# Mutating a minibinder against a class II aldolase/adducin domain

An arginine stands out among the leucines, isoleucines and alanines that line a largely helical site on the target, a class II aldolase/adducin N-terminal domain-containing protein from Pseudomonadota. A 71-residue minibinder was modelled against this site. All structures and outcomes here were computed with a structural model, so they are plausible predictions that no experiment has checked.

Target sequence: MTYESERRQVVDLCLQLSHRGFFAGTGGNIMLRIDAELVAVTPSATDYLTMQPQDVCVLRLADLSPVAGDRTPSVETGLHAQVLTRRPDVVCSIHTHQPVASALALIGRPLAVPQALHGLLGAQVPVVGYAPSGSGWLARKLARTLRPDLNAYLMRNHGILCCGRGVREAMSAVSALEQIAREQLLNGIRARAIANPPGREGLTQLAQSLSSEQSV

Starting binder: MLSEDEKVVDTASAYIYDEESDDGELVEVVAYLTKDGRVVAYRRDEDGNEKPLFGKLAYLSADAILVFSNN

That arginine, Arg192, initially formed a salt bridge with binder Asp10. The binder's first strand also reached the target loops carrying Tyr130, Arg156 and Asn157, while its helix lay against target Leu106, Leu185 and Leu206. Each mutant was made from, and compared with, the best design so far, called the incumbent.

## 1. V9I and N71D

V9I with N71D was predicted to be neutral, and the starting design remained the incumbent. In the binder's first strand, Val9 had rested against target Pro198 and Gly199, whereas isoleucine kept only Gly199. At the binder's tail, Asn71 had no steady partner, and aspartate only grazed target Arg109, making little use of its charge.

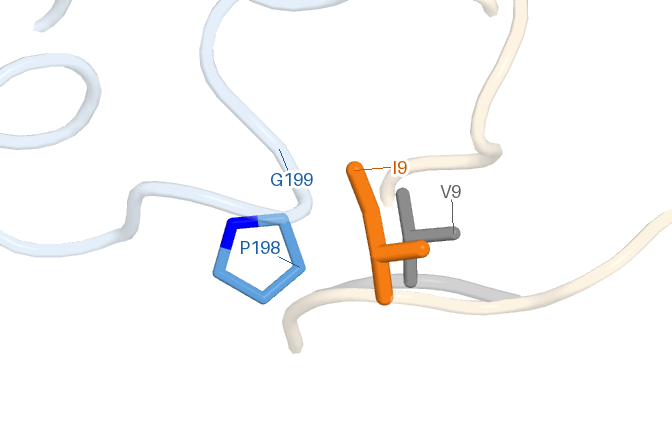
V9I near target Pro198 and Gly199, with the old side chain in gray, the new one in orange and target residues in blue. Here and below, any dashes link polar atoms that lie close in one sampled model; a bond that most other predictions lack is treated as absent in the text.

## 2. G24N

The G24N mutant ranked far lower. Binder Gly24 had sat in a loop just brushing target Tyr130, and with asparagine there the complex could not be modelled reliably. Glycine takes little room and allows unusual backbone angles, either of which this loop may have needed.

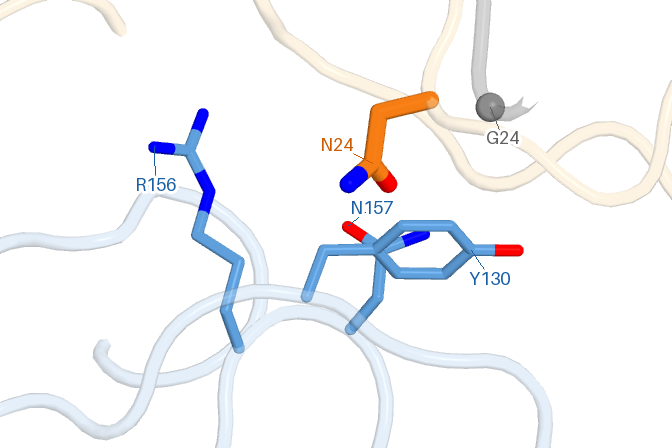
G24N laid onto the earlier pose, beside target Tyr130, Arg156 and Asn157.

## 3. D10L and A14E

Together, D10L and A14E were predicted to be strongly deleterious, leaving no dependable pose. Leucine could make neither Asp10's salt bridge to target Arg192 nor its hydrogen bond to Asn196. Further along the strand, glutamate put a charge where Ala14 had skimmed the nonpolar target Ile107. Either could have been responsible.

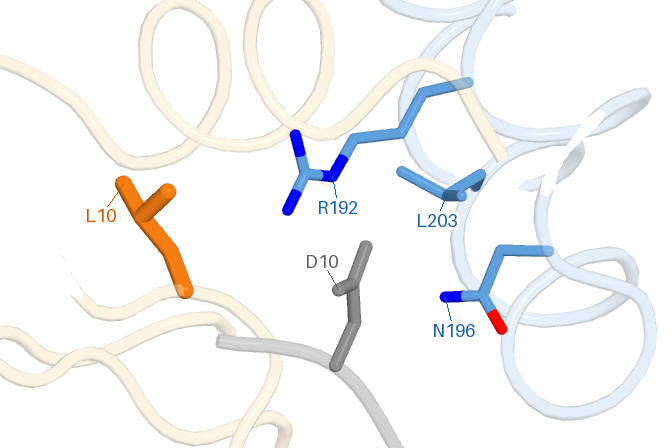
D10L laid onto the earlier pose, with target Arg192, Asn196 and Leu203.

## 4. A12N and A64S

This mutant, carrying A12N and A64S, ranked lower. Binder strand position 12 stayed at the fringe of target Arg192. In the helix, Ala64 had lightly touched target Ala103, Ile107 and Leu185, but serine only grazed Arg192. The pose shifted: binder Asp63 gained a salt bridge to Arg109 but left Leu206, and binder Leu60 left Leu106. The lost packing may have outweighed the new charge pair.

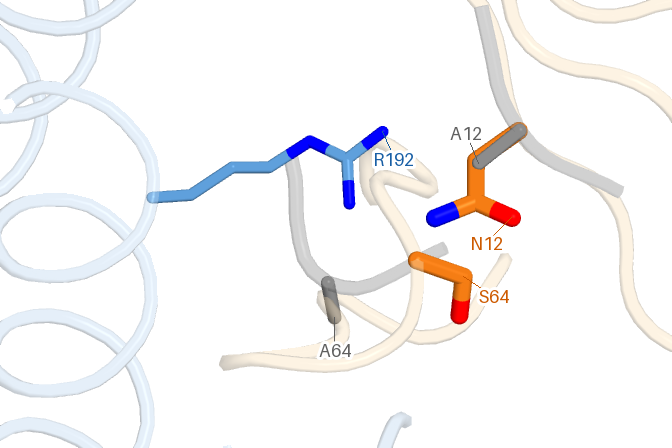
A12N and A64S near target Arg192, with the old binder laid onto the new pose.

## 5. K35I

K35I left the ranking essentially unchanged and was not kept. Binder Lys35, in a loop, had only glancing contact with target Glu201 and Gly202, and isoleucine just reached Gly202. The lysine's charge apparently contributed little.

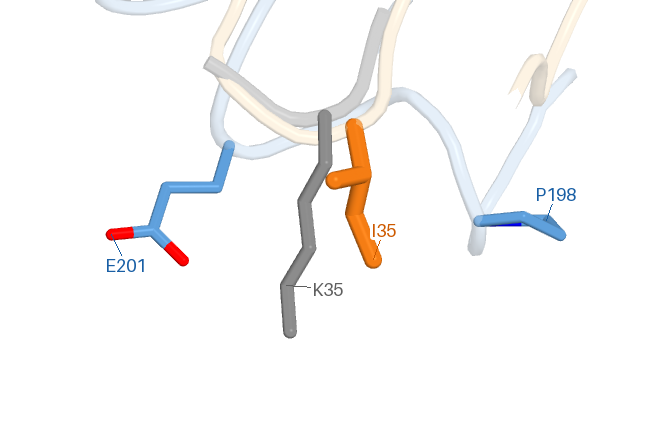
K35I near target Pro198 and Glu201.

## 6. T11V and I65P

Combining T11V with I65P sent the design far down the ranking, and its placement became uncertain. Binder Thr11 had made a backbone hydrogen bond to target Arg192, and Ile65 had brushed Ile107. Proline within a helix is a natural suspect because it interrupts backbone hydrogen bonding, but neither mutation was tested alone.

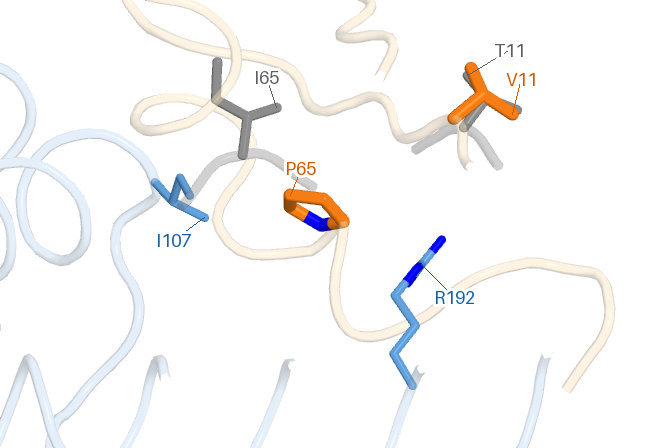
T11V and I65P laid onto the earlier pose, with target Ile107 and Arg192.

## 7. E19M and G24V

A large deleterious effect was predicted for E19M with G24V, and no trustworthy pose emerged. Binder loop residue Glu19 had lain at the edge of target Tyr130, Ser133 and Asn157. Losing Gly24 had already been costly by itself, so the valine might have sufficed, leaving methionine's effect unknown.

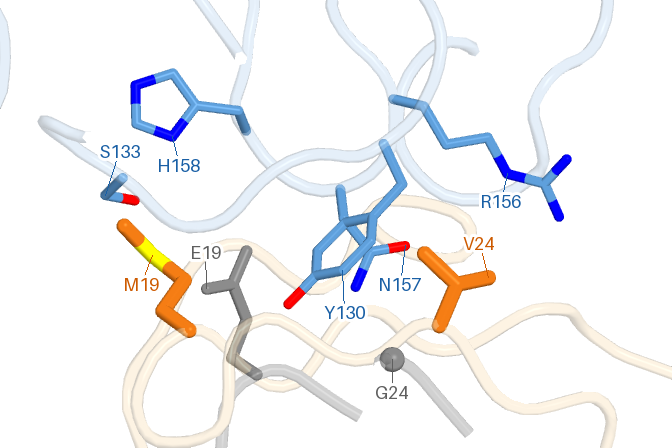
E19M and G24V laid onto the earlier pose, near target Tyr130, Ser133 and Asn157.

## 8. A12I

A12I ranked lower. Like alanine, isoleucine scarcely met target Arg192, and neighbouring binder Thr11 lost its backbone hydrogen bond to that residue. Both larger residues tried at position 12 had now appeared in lower-ranking mutants, suggesting that extra bulk disturbed the strand.

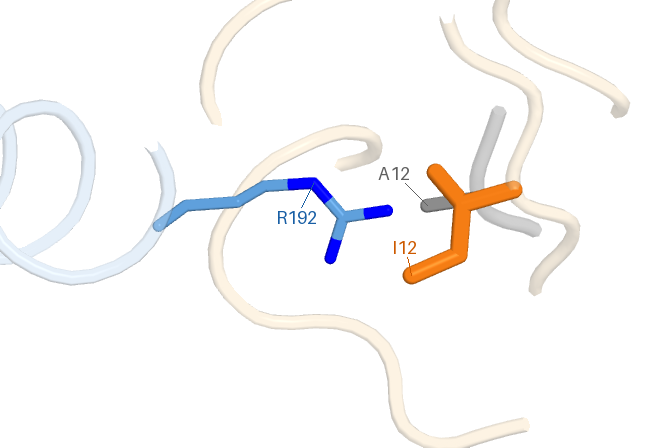
A12I beside target Arg192.

## 9. Y15L

With Y15L the design ranked higher and became the incumbent. Binder Tyr15 had made a backbone hydrogen bond to target Arg156, while leucine only brushed Arg156 and Leu106. Nearby, binder Ile16 gained packing with Ile107, Glu19 met His158, and the Gly24 backbone bonded to Tyr130, although binder Tyr17 and Lys56 lost hydrogen bonds. The benefit may have come from the strand resettling, since leucine itself contributed little contact.

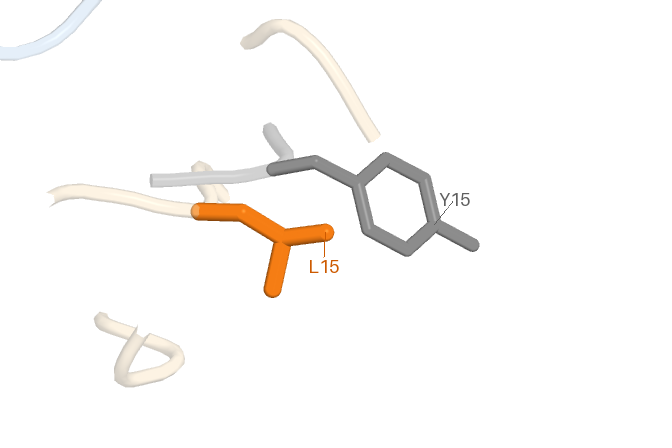
Y15L, with no target residue close enough to be drawn.

## 10. V9T and G24I

The pair V9T and G24I ranked far below the new incumbent and could not be placed with confidence. Threonine added a hydroxyl where binder Val9 had lain against target Gly199. Isoleucine replaced the glycine whose backbone now bonded to target Tyr130. As with asparagine and valine, the loop plausibly could not accommodate a side chain there.

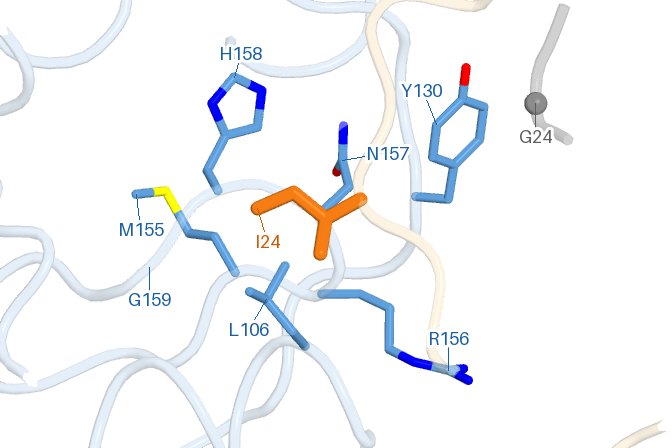
G24I laid onto the earlier pose, among target Tyr130, Arg156, Asn157 and His158.

## 11. D10S

On its own, D10S was predicted to be strongly deleterious. Binder Ser10 made hydrogen bonds to target Arg192 and Asn196, but the salt bridge was gone, and contacts around binder Glu19 and Gly24 rearranged. A short, neutral side chain seemed a poor substitute for aspartate.

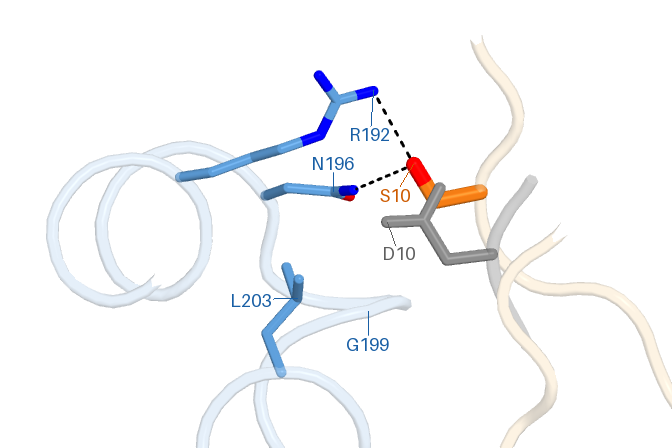
D10S facing target Arg192 and Asn196.

## 12. D10E

D10E also ranked far lower. Glutamate preserved both the salt bridge to target Arg192 and the hydrogen bond to Asn196, so charge alone was not enough. Binder Thr11 lost its backbone bond to Arg192, and Gly24 its bond to Tyr130. The extra methylene may have displaced the strand, though the contacts did not explain so large a drop.

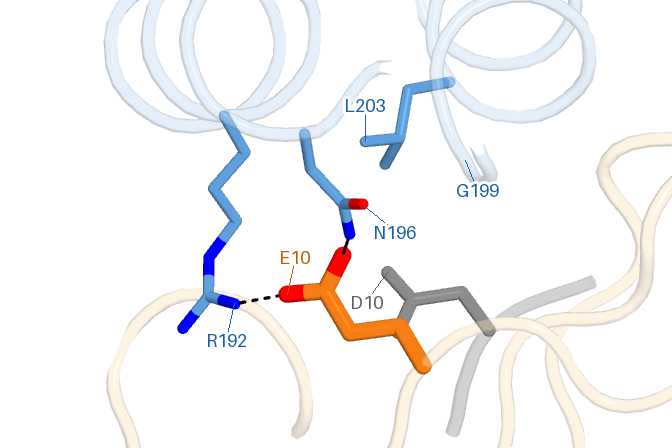
D10E facing target Arg192 and Asn196.

## 13. S61L

The prediction for S61L was beneficial, and it joined Y15L in the incumbent. In the binder helix, Ser61 had lain against target Pro99 and Val100, with a backbone hydrogen bond to Pro99. Leucine instead met target Leu106, a nonpolar pairing that probably seated the helix better. Binder Leu15 and Tyr17 regained backbone bonds to Arg156 and Asn157, while those of Thr11 and Gly24 were lost.

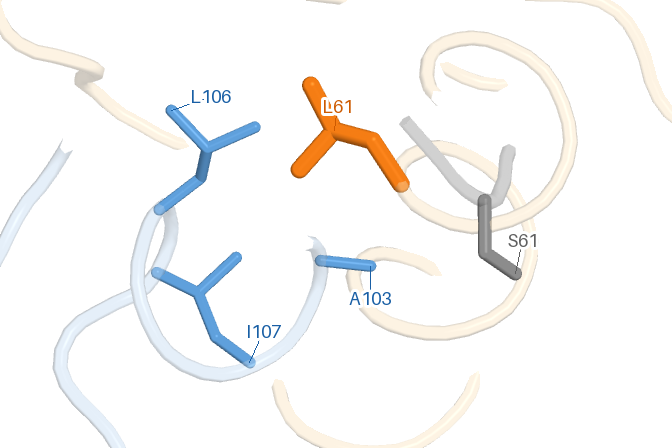
S61L near target Ala103, Leu106 and Ile107, with the old binder laid onto the new pose.

## 14. D10N and K35I

The mutant bearing D10N and K35I ranked far lower. Binder Asn10 hydrogen-bonded to target Arg192 but lacked both the salt bridge and the Asn196 bond. Binder Ile35 lost the backbone bond that Lys35 now made to target Gly202. K35I had been neutral in the starting design, making D10N the likelier cause: it retained aspartate's size without its charge.

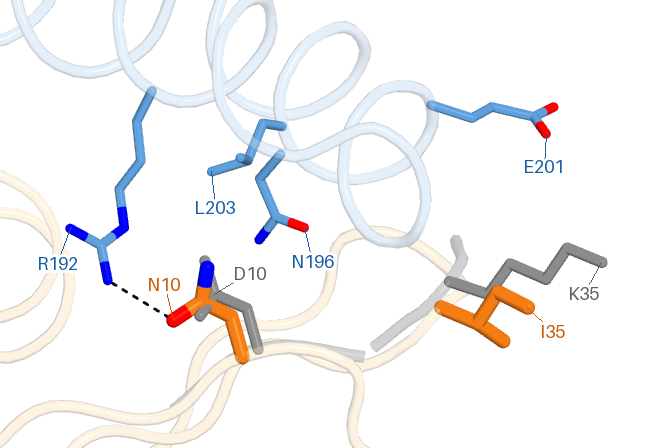
D10N and K35I with target Arg192, Asn196 and Glu201.

## 15. L15Y

Restoring tyrosine with L15Y was predicted to be neutral, so Leu15 stayed. Both binder residues bonded to target Arg156 through the backbone, which needs no particular side chain. Leucine's earlier advantage apparently depended on context and was no longer evident with Leu61 present.

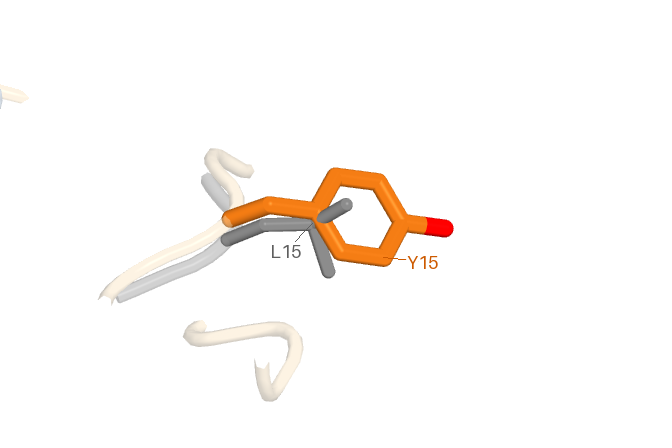
L15Y, with no target residue near enough to be shown.

## 16. K56Y and V67A

K56Y with V67A ranked higher, and both were carried forward. In the binder helix, Tyr56 kept lysine's contact with target Pro99 and added packing and a hydrogen bond with Glu213, as suits a ring tipped with a hydroxyl. Ala67 retained valine's contacts with target Gly188 and Ile189 but gave up Leu185. Binder Tyr59 also reached Leu206, and Thr11 regained its bond to Arg192. Either a better anchor or relieved crowding could have helped, as the mutations were not separated.

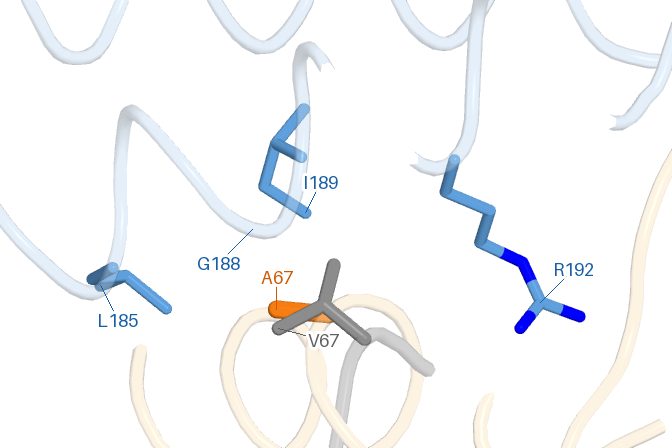
V67A against target Leu185, Gly188, Ile189 and Arg192.

## 17. L66F

L66F ranked level with the incumbent and was not adopted. Like leucine, phenylalanine in the binder helix lay against target Arg192. It added contact with Leu203 but lost the backbone hydrogen bond to Arg192, while binder Ala67 traded Ile189 for Leu185. These exchanges may have cancelled out.

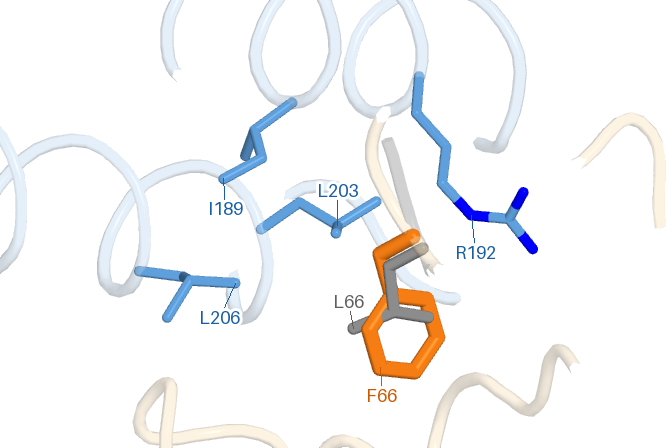
L66F among target Ile189, Arg192, Leu203 and Leu206.

## 18. A67P

A67P was predicted to be severely deleterious, with no credible pose. Binder Ala67 had nestled against target Gly188 and Ile189. Since both valine and alanine had been accommodated, proline's constrained backbone and missing amide hydrogen probably distorted this part of the helix.

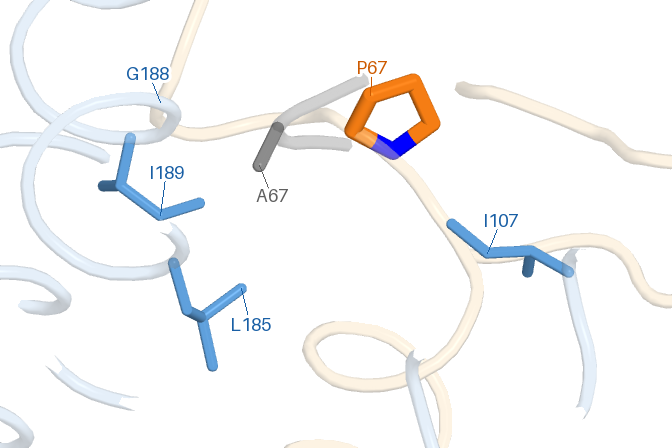
A67P laid onto the earlier pose, with target Leu185, Gly188 and Ile189.

## The best design and what the predictions favored

The best design carried Y15L, K56Y, S61L and V67A. It ranked far higher than the starting design, and its interface was predicted with confidence.

Final binder: MLSEDEKVVDTASALIYDEESDDGELVEVVAYLTKDGRVVAYRRDEDGNEKPLFGYLAYLLADAILAFSNN

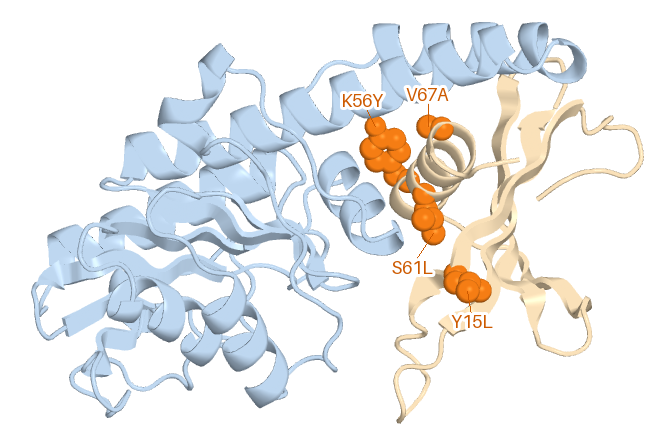
The final complex, with the target in pale blue, the binder in pale orange and side chains that differ from the start as orange spheres.

The predictions favored aspartate at binder position 10, where its length and charge both appeared to suit target Arg192 and Asn196. Binder Thr11, Leu66, Ser69 and Asn71 also hydrogen-bonded to that arginine. Along the strand, positions 15 and 17 met target Arg156 and Asn157 through the backbone, with leucine or tyrosine acceptable at 15 in the later design.

Elsewhere the modelled interface favored mostly nonpolar side chains. Binder Ile16, Leu57 and Leu61 covered target Leu106, Phe68 lay against Leu104, Ile107 and Leu185, and Val39 and Tyr59 met Leu206. Tyrosine at binder position 56, reaching Glu213, was favored together with alanine at 67, facing Gly188 and Ile189.

The predictions argued against replacing binder Asp10, even with glutamate, adding a side chain at Gly24, enlarging Ala12, or putting proline in the helix.